# Designing an antibody against a Bradyrhizobium DUF4325 domain-containing protein

Target: MTTVIDIGRDFSRTPGGRLISDGPFSGQLFRDRTLAPALKDAVARGEKVTVVLDGPRGYLSSFLEEAFGGLVRFRVFDQKQLSGALEIVARDPFYEPYKRLALRYISEAKPSAIAAG

Starting antibody Fv, numbered sequentially along each chain: VH: EVQLQESGPSLVKPSQTLSLTCSVTGDSISRNIWSWIRKFPGNKLEYMGYILTDRFTSYHPSLKSRISITRDTSKNQYYLQLNSVTTEDTATYYCARHPLDYWGQGTSVTVSS VL: DIVLTQSPATLSVTPGDSVSLSCRASQSVRIYLHWYQQKSHESPRLLIKYAKNLESGIPSRFSGSGSGTDFTLSINSVETEDFGMYFCQQAYSVPYTFGGGTKLEIK

Here is the predicted structure of the unmutated complex.
Amino acid sequence: MTTVIDIGRDFSRTPGGRLISDGPFSGQLFRDRTLAPALKDAVARGEKVTVVLDGPRGYLSSFLEEAFGGLVRFRVFDQKQLSGALEIVARDPFYEPYKRLALRYISEAKPSAIAAG
Amino acid sequence: EVQLQESGPSLVKPSQTLSLTCSVTGDSISRNIWSWIRKFPGNKLEYMGYILTDRFTSYHPSLKSRISITRDTSKNQYYLQLNSVTTEDTATYYCARHPLDYWGQGTSVTVSS
Amino acid sequence: DIVLTQSPATLSVTPGDSVSLSCRASQSVRIYLHWYQQKSHESPRLLIKYAKNLESGIPSRFSGSGSGTDFTLSINSVETEDFGMYFCQQAYSVPYTFGGGTKLEIK
């Protein structure tokens, strides 16, 4: 069984910036309230989470880095766990650059020595 | 309303670098993907590439060794550099927002000695 | 690279005629095919996105059809302001490519 998170339907059609302190629908909020809990449940059951990027007009790079790169930076998951549990989907090719950028943020992220909050 | 405006030289000598600026109003270049397209004599259009972030660009394979697209988010501008130009680079250059829904007016560039 | 072939290269018509312009792709681009109009000394203007969807502000005499490899732009009752170049463009895979264009001309 696969959990599907459709960002445009389930979170926001206008995702915001990096942190909750920057405004509504931030990458931090998405990671902490929606993405990380779903991934933890899916890993526990041996299942996957699919994140669909379609819907919003576009994304700030800071949203994508905080939401996806932040999973690794804050030691929520490592890259190996994410490759097995997370699938990022761009159905319309318009969203393919955002998918590639999110995957790049995951691959390039380095765990912090102390979890940042 | 989104508006794009190209600026730069109309004449460049062979072997020099072509440098163009796209000024954007009505939208933030930080949010969307921004493109350069050119139209050759004879009405042939070529998609040259795009920029998403300072470190995330995509270029047409035939241009990859000589093209650079950069941006300055504080000025809301993005730029085209095309190195080592030849007469075959003579074209009208357009900036446009991905997925090409808003275009600049175009700037004609001639490469000639 | 996905090659887009437009035909005819030139189409000479009288205002009031209805016309169809063809765009054929070398491999499937599904629905990710857009149509642009470019009049003399102007920038391209988006007419149709996703093969069939009329862009806001474009007259209803323009319509698009097709999917996969075979696409058509139709103009019902051509008006004098419609003369110019028409390009198809695929947005399915990089590098994005344009067709060679169809010139719609009077007489």
């Amino acid at each position: 069984m696969t959990t599907v998170i459709d960002i445009g339907r389930d979170f926001s059609r206008t995702p915001g910036g990096r942190l909750i302190s920057d405004g509504p629908f931030s990458g931090q909020l998405f990671r902490d309230r929606t993405l990380a809990p779903a991934l933890k449940d899916a890993v526990a059951r041996g299942e996957k989470v699919t994140v669909v990027l379609d819907g919003p007009r576009g994304y700030l790079s800071s949203f994508l880095e905080e939401a996806f790169g932040g999973l690794v930076r804050f030691r929520v998951f490592d890259q190996k766990q994410l490759s097995g549990a997370l699938e990022i989907v761009a159905r319309d090719p318009f969203y393919e650059p955002y998918k590639r950028l999110a995957l790049r943020y995951i691959s390039e992220a380095k765990p912090s020595a102390i979890a940042a909050g | 309303e989104v508006q794009l405006q190209e600026s730069g030289p109309s004449l460049v000598k062979p072997s020099q670098t072509l440098s163009l600026t796209c000024s954007v109003t009505g939208d933030s270049i930080s949010r969307n993907i921004w493109s350069w397209i050119r139209k050759f004599p004879g009405n042939k259009l070529e998609y040259m590439g795009y920029i998403l972030t300072d470190r995330f660009t995509s270029y047409h394979p035939s241009l990859k060794s000589r093209i650079s697209i950069t941006r300055d988010t504080s000025k809301n501008q993005y730029y085209l550099q095309l190195n080592s130009v030849t007469t075959e680079d003579t074209a009208t250059y357009y900036c446009a927002r991905h997925p090409l829904d808003y275009w600049g007016q175009g700037t004609s560039v001639t490469v000639s000695s | 690279d996905i090659v887009l072939t437009q035909s005819p290269a030139t189409l000479s018509v009288t205002p009031g005629d209805s016309v169809s312009l063809s765009c054929r792709a070398s491999q499937s681009v599904r629905i990710y095919l857009h149509w642009y109009q470019q009049k003399s000394h102007e920038s391209p203007r988006l007419l149709i996105k996703y093969a069939k969807n009329l862009e806001s502000g474009i007259p209803s005499r323009f319509s698009g059809s097709g999917s996969g490899t075979d696409f058509t732009l139709s103009i019902n009752s051509v008006e004098t302001e419609d003369f110019g170049m028409y390009f198809c463009q695929q947005a399915y895979s990089v590098p994005y490519t344009f067709g060679g264009g169809t010139k719609l001309e009077i007489k």

Nothing was tested in the laboratory; all structures and binding effects are model predictions.

## Heavy CDR-H2 and the light chain loops

Q: What does heavy F56M with light Y92F do?

A: The pair is predicted to be neutral, so the starting design remains the template, the best so far. Heavy M56 keeps the ring's contacts with target R100 and L101 but loses P97, while heavy Y50 gains a hydrogen bond to target R100. Either ring at light 92 only grazes target P93.

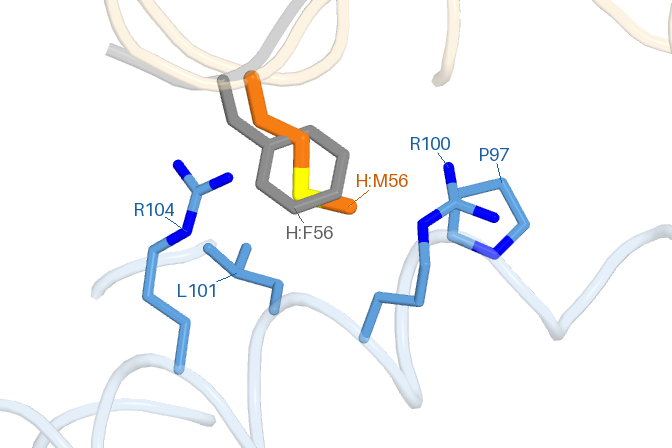
Heavy F56M near target P97, R100, L101 and R104, with the old side chain gray, the new orange and the target blue. Here and below, any dashes link polar atoms that lie close in one sampled model; the discussion ignores those that don't recur across predictions.

Q: How does light Y32F/A91S fare?

A: Predicted affinity falls sharply. Light F32 still lies against target D92 and P93, and light 91 still just brushes P93. One hydroxyl is removed and another added, but the contacts do not explain the drop.

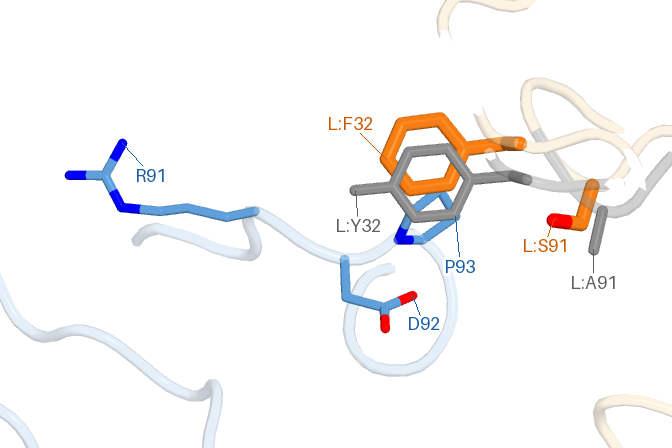
Light Y32F/A91S beside target R91, D92 and P93.

## Heavy position 30 and CDR-H2

Q: What follows from heavy S30R with light V94Y?

A: Predicted affinity rises, and this becomes the template. Heavy R30 skims target Y59 and L60, as serine did, and now S61 too. Light 94 makes no lasting target contact before or after, so the gain's source is unclear.

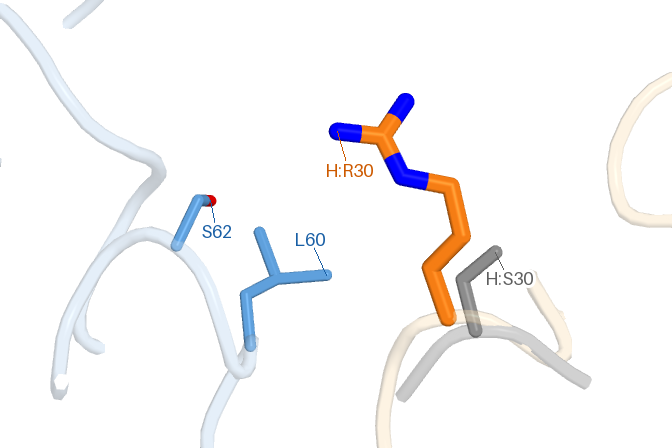
Heavy S30R near target L60 and S62.

Q: What about heavy R30T/F56Y?

A: It is a poorer predicted binder. Heavy Y56 keeps the contacts with target P97, R100, L101 and R104 and adds a hydrogen bond to R100, while heavy T53 meets L101. Heavy T30 makes the same faint contacts as arginine. Added contacts thus guarantee nothing, and either mutation could be responsible.

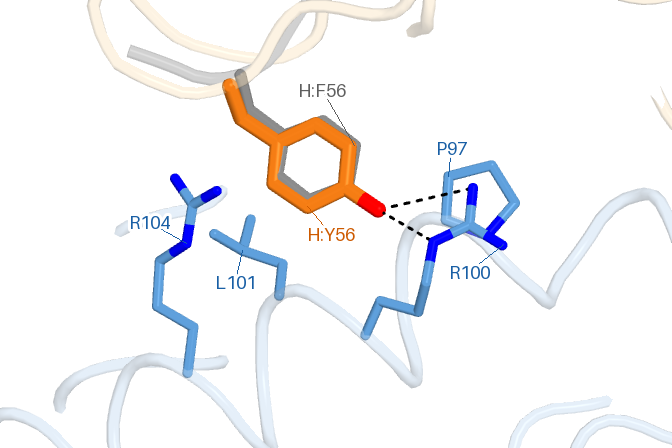
Heavy F56Y with target P97, R100, L101 and R104.

Q: What is the effect of heavy L52P with light Y50W?

A: The pair is predicted to be strongly deleterious, and the model cannot place the antibody reliably. In the template, heavy L52 rests on target P97, Y98 and L101, and light Y50 hydrogen-bonds to target D92. Proline may distort CDR-H2, and tryptophan lacks the bonding hydroxyl.

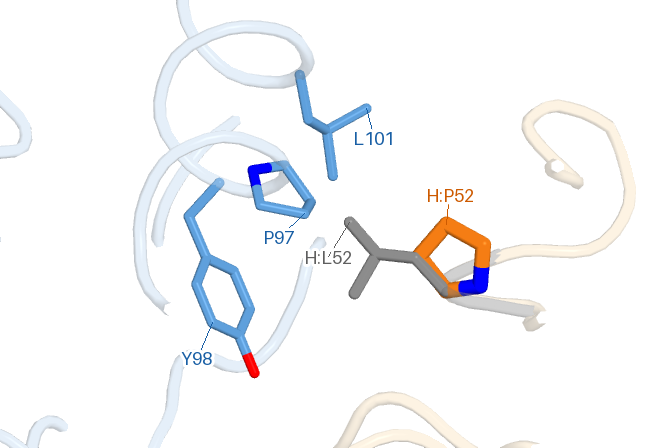
Heavy L52P laid onto the template's pose, near target P97, Y98 and L101.

Q: And heavy L52T with light Y32L?

A: These are expected to hurt badly, again leaving the binding position uncertain. Threonine offers less nonpolar surface to target P97, Y98 and L101, and leucine removes the flat ring against target D92 and P93. Either loss could matter.

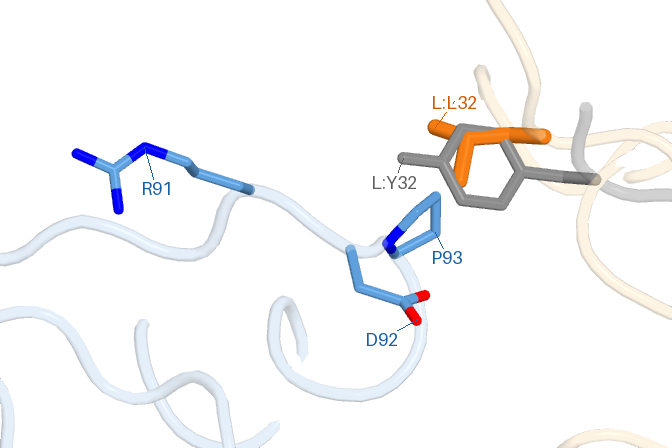
Light Y32L beside target R91, D92 and P93.

Q: Where does heavy R30K/L52E lead?

A: Predicted affinity falls steeply, with no dependable model of the complex. Lysine preserves the charge at heavy 30, but glutamate brings a charge to the nonpolar patch leucine covered. Burying it would plausibly be costly, though its effect is not isolated.

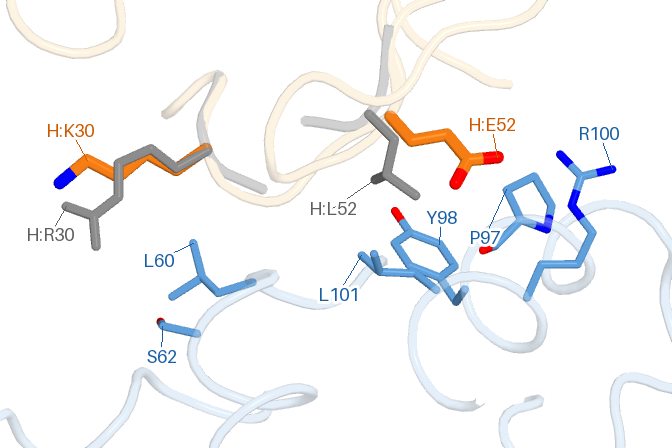
Heavy R30K/L52E laid onto the template's pose, near target L60, S62, P97, Y98, R100 and L101.

## CDR-H1 and the surrounding loops

Q: What happens with heavy I33L/H98N?

A: This is a better predicted binder and the new template. Heavy L33 sits on target P97 and Y98 as isoleucine did, while heavy N98 largely gives up histidine's contact with target F94. Heavy F56 loses target R104, and heavy R31 and R55 approach like charges. None of this readily explains the gain.

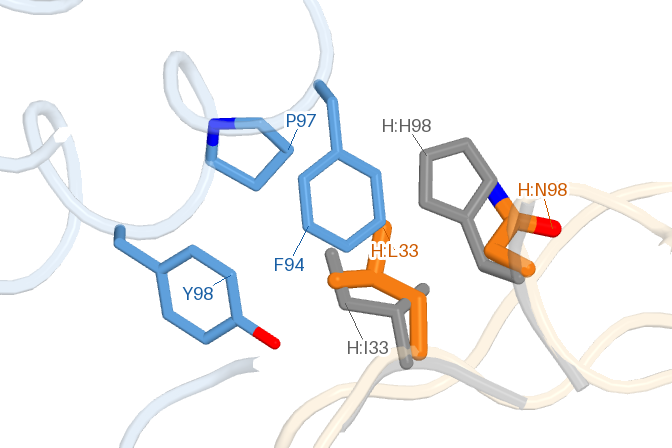
Heavy I33L/H98N with target F94, P97 and Y98.

Q: How does heavy R30K with light Y50F compare?

A: Although chemically conservative, the pair is predicted to be highly deleterious. Light F50 still touches target D92 but cannot hydrogen-bond to it, and heavy K30 loses a faint contact with target S61. The missing bond is a plausible cause, though lysine may contribute.

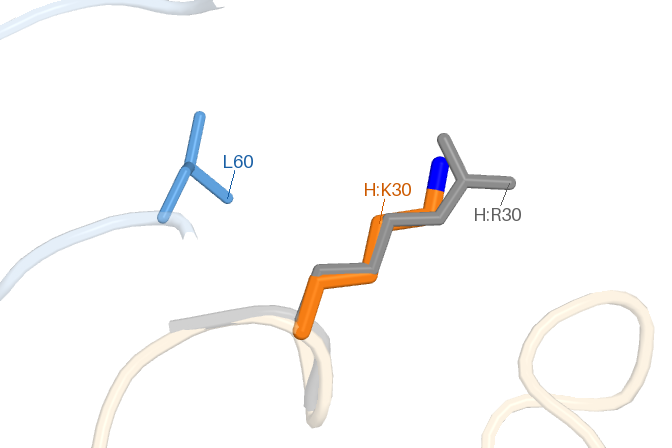
Heavy R30K near target L60.

Q: What comes of heavy L33I/F56L?

A: Predicted affinity stays about level, and the template stands. Heavy I33 covers target P97 and Y98 as leucine did. Heavy L56, like methionine earlier, keeps target R100 and L101 but loses P97. Heavy T53 gains target L101, while heavy R31 loses its bond to the target P15 backbone. Both mutated positions seem to tolerate similar nonpolar residues.

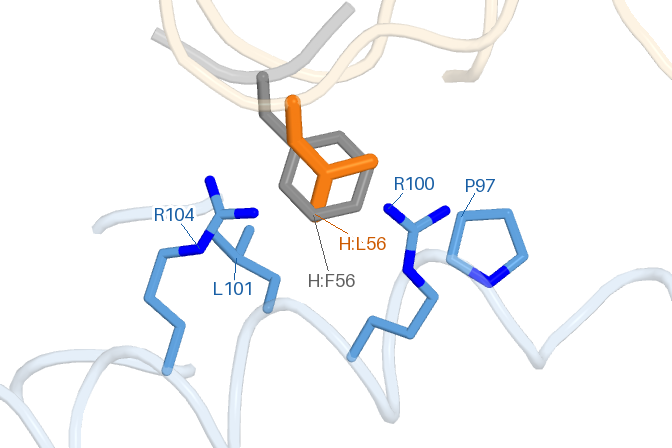
Heavy F56L with target P97, R100, L101 and R104.

Q: What does heavy R31Y/L52I do?

A: It is expected to hurt. Heavy R31 hydrogen-bonds to the backbone of target P15 and G58; tyrosine lies along target R57 to L60 but keeps only the G58 bond. Heavy I52 retains target P97 and loses Y98 and L101, suggesting that shape matters as well as hydrophobicity.

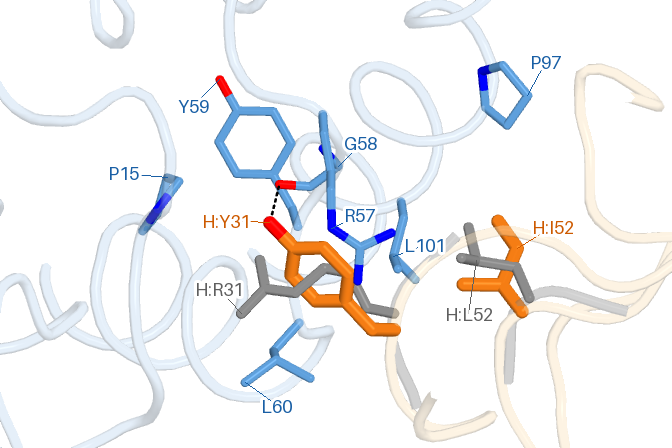
Heavy R31Y/L52I with target P15, R57 to L60, P97 and L101.

Q: And heavy R31N with light Y50D?

A: Predicted affinity falls. The shorter heavy N31 loses both backbone bonds and touches only target L60. Light D50 replaces a hydrogen bond to target D92 with a nearby negative charge, which probably repels it.

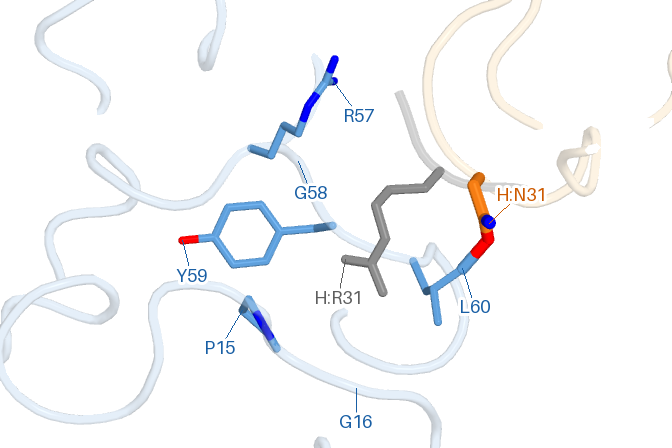
Heavy R31N near target P15, G16 and R57 to L60.

Q: What results from heavy N32G with light Y92Q?

A: The pair is predicted to be beneficial and becomes the template. Heavy 32 trades a backbone hydrogen bond to target Y98 for a backbone-to-backbone bond with target Y59, perhaps because glycine lets the loop settle closer. Heavy F56 regains target R104 and heavy R97 meets target R57, though heavy Y50 loses a bond to target R100. Light 92 still only grazes target P93, but its share of the gain is unknown.

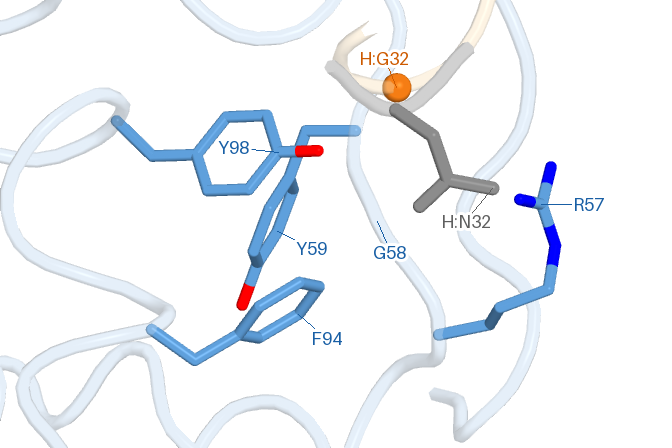
Heavy N32G with target R57, G58, Y59, F94 and Y98.

Q: How does heavy R31N/L52Y fare?

A: This round is predicted to be neutral, leaving the template unchanged. Heavy N31 loses arginine's backbone bonds, and the heavy D27 salt bridge to target R57 and heavy G32 bond to Y59 also go. Heavy Y52 leaves target P97 but keeps Y98 and L101, reaches Y59, S61 and L64, and hydrogen-bonds to the Y59 backbone. Its wider reach may offset the losses.

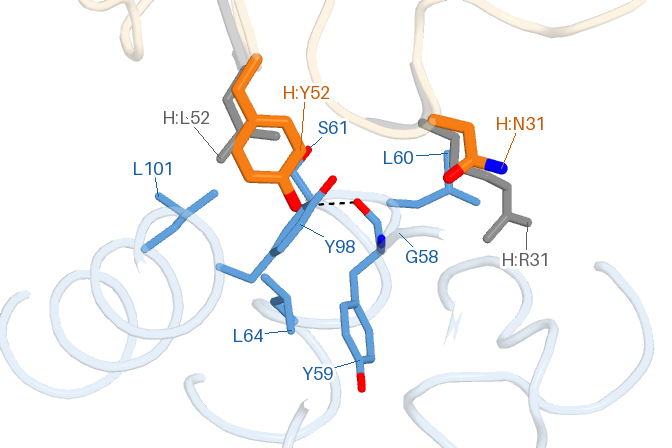
Heavy R31N/L52Y with target G58 to S61, L64, Y98 and L101.

Q: What about heavy L33K with light Y32K?

A: It is a much poorer predicted binder, with no trustworthy placement on the target. Lysines replace the leucine on target P97 and Y98 and the ring on target D92 and P93. Even with D92 nearby, flexible charged side chains probably cover these surfaces poorly.

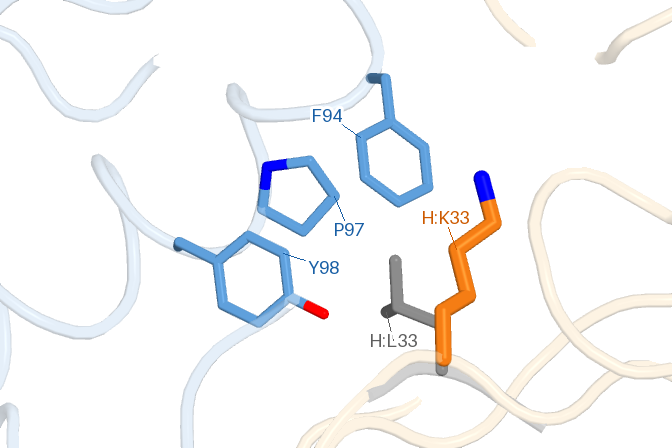
Heavy L33K laid onto the template's pose, near target F94, P97 and Y98.

## The whole interface

The best design carries heavy S30R/N32G/I33L/H98N and light Y92Q/V94Y. It is a far better predicted binder than the start, with a confidently modelled interface.

Its sequence: VH: EVQLQESGPSLVKPSQTLSLTCSVTGDSIRRGLWSWIRKFPGNKLEYMGYILTDRFTSYHPSLKSRISITRDTSKNQYYLQLNSVTTEDTATYYCARNPLDYWGQGTSVTVSS VL: DIVLTQSPATLSVTPGDSVSLSCRASQSVRIYLHWYQQKSHESPRLLIKYAKNLESGIPSRFSGSGSGTDFTLSINSVETEDFGMYFCQQAQSYPYTFGGGTKLEIK

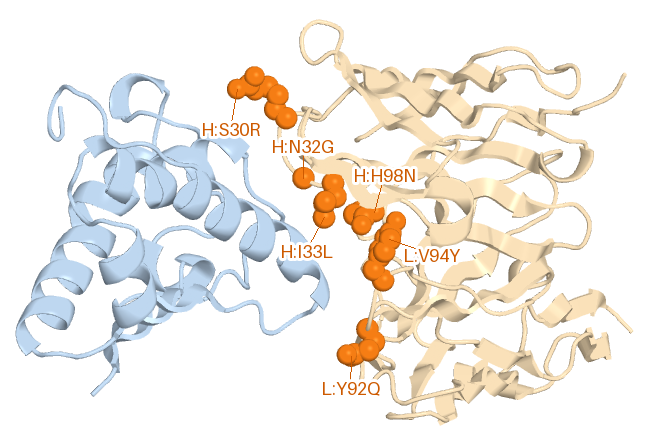
The final complex, with the target pale blue, the antibody pale orange and side chains that differ from the start as orange spheres.

Because mutations came in pairs, individual preferences are inferences. The predictions favor nonpolar cover for target P97, Y98 and L101: leucine or isoleucine at heavy 33, leucine at heavy 52 (tyrosine may also serve), and phenylalanine, methionine or leucine at heavy 56. Heavy Y50 adds to this cover, heavy P99 rests on target F94, and heavy R55 forms a salt bridge with target E108.

Along target R57 to L60, they favor arginine at heavy 31 for backbone bonds, glycine at heavy 32 and an acidic heavy D27 opposite R57. Arginine is also favored at heavy 30, despite its faint contacts. Around target D92 and P93, they favor tyrosines at light 32 and 50, the latter hydrogen-bonding to D92.

The predictions argue against charge at heavy 33 or 52; proline, threonine or isoleucine at heavy 52; and replacing either of those light chain tyrosines, even with phenylalanine.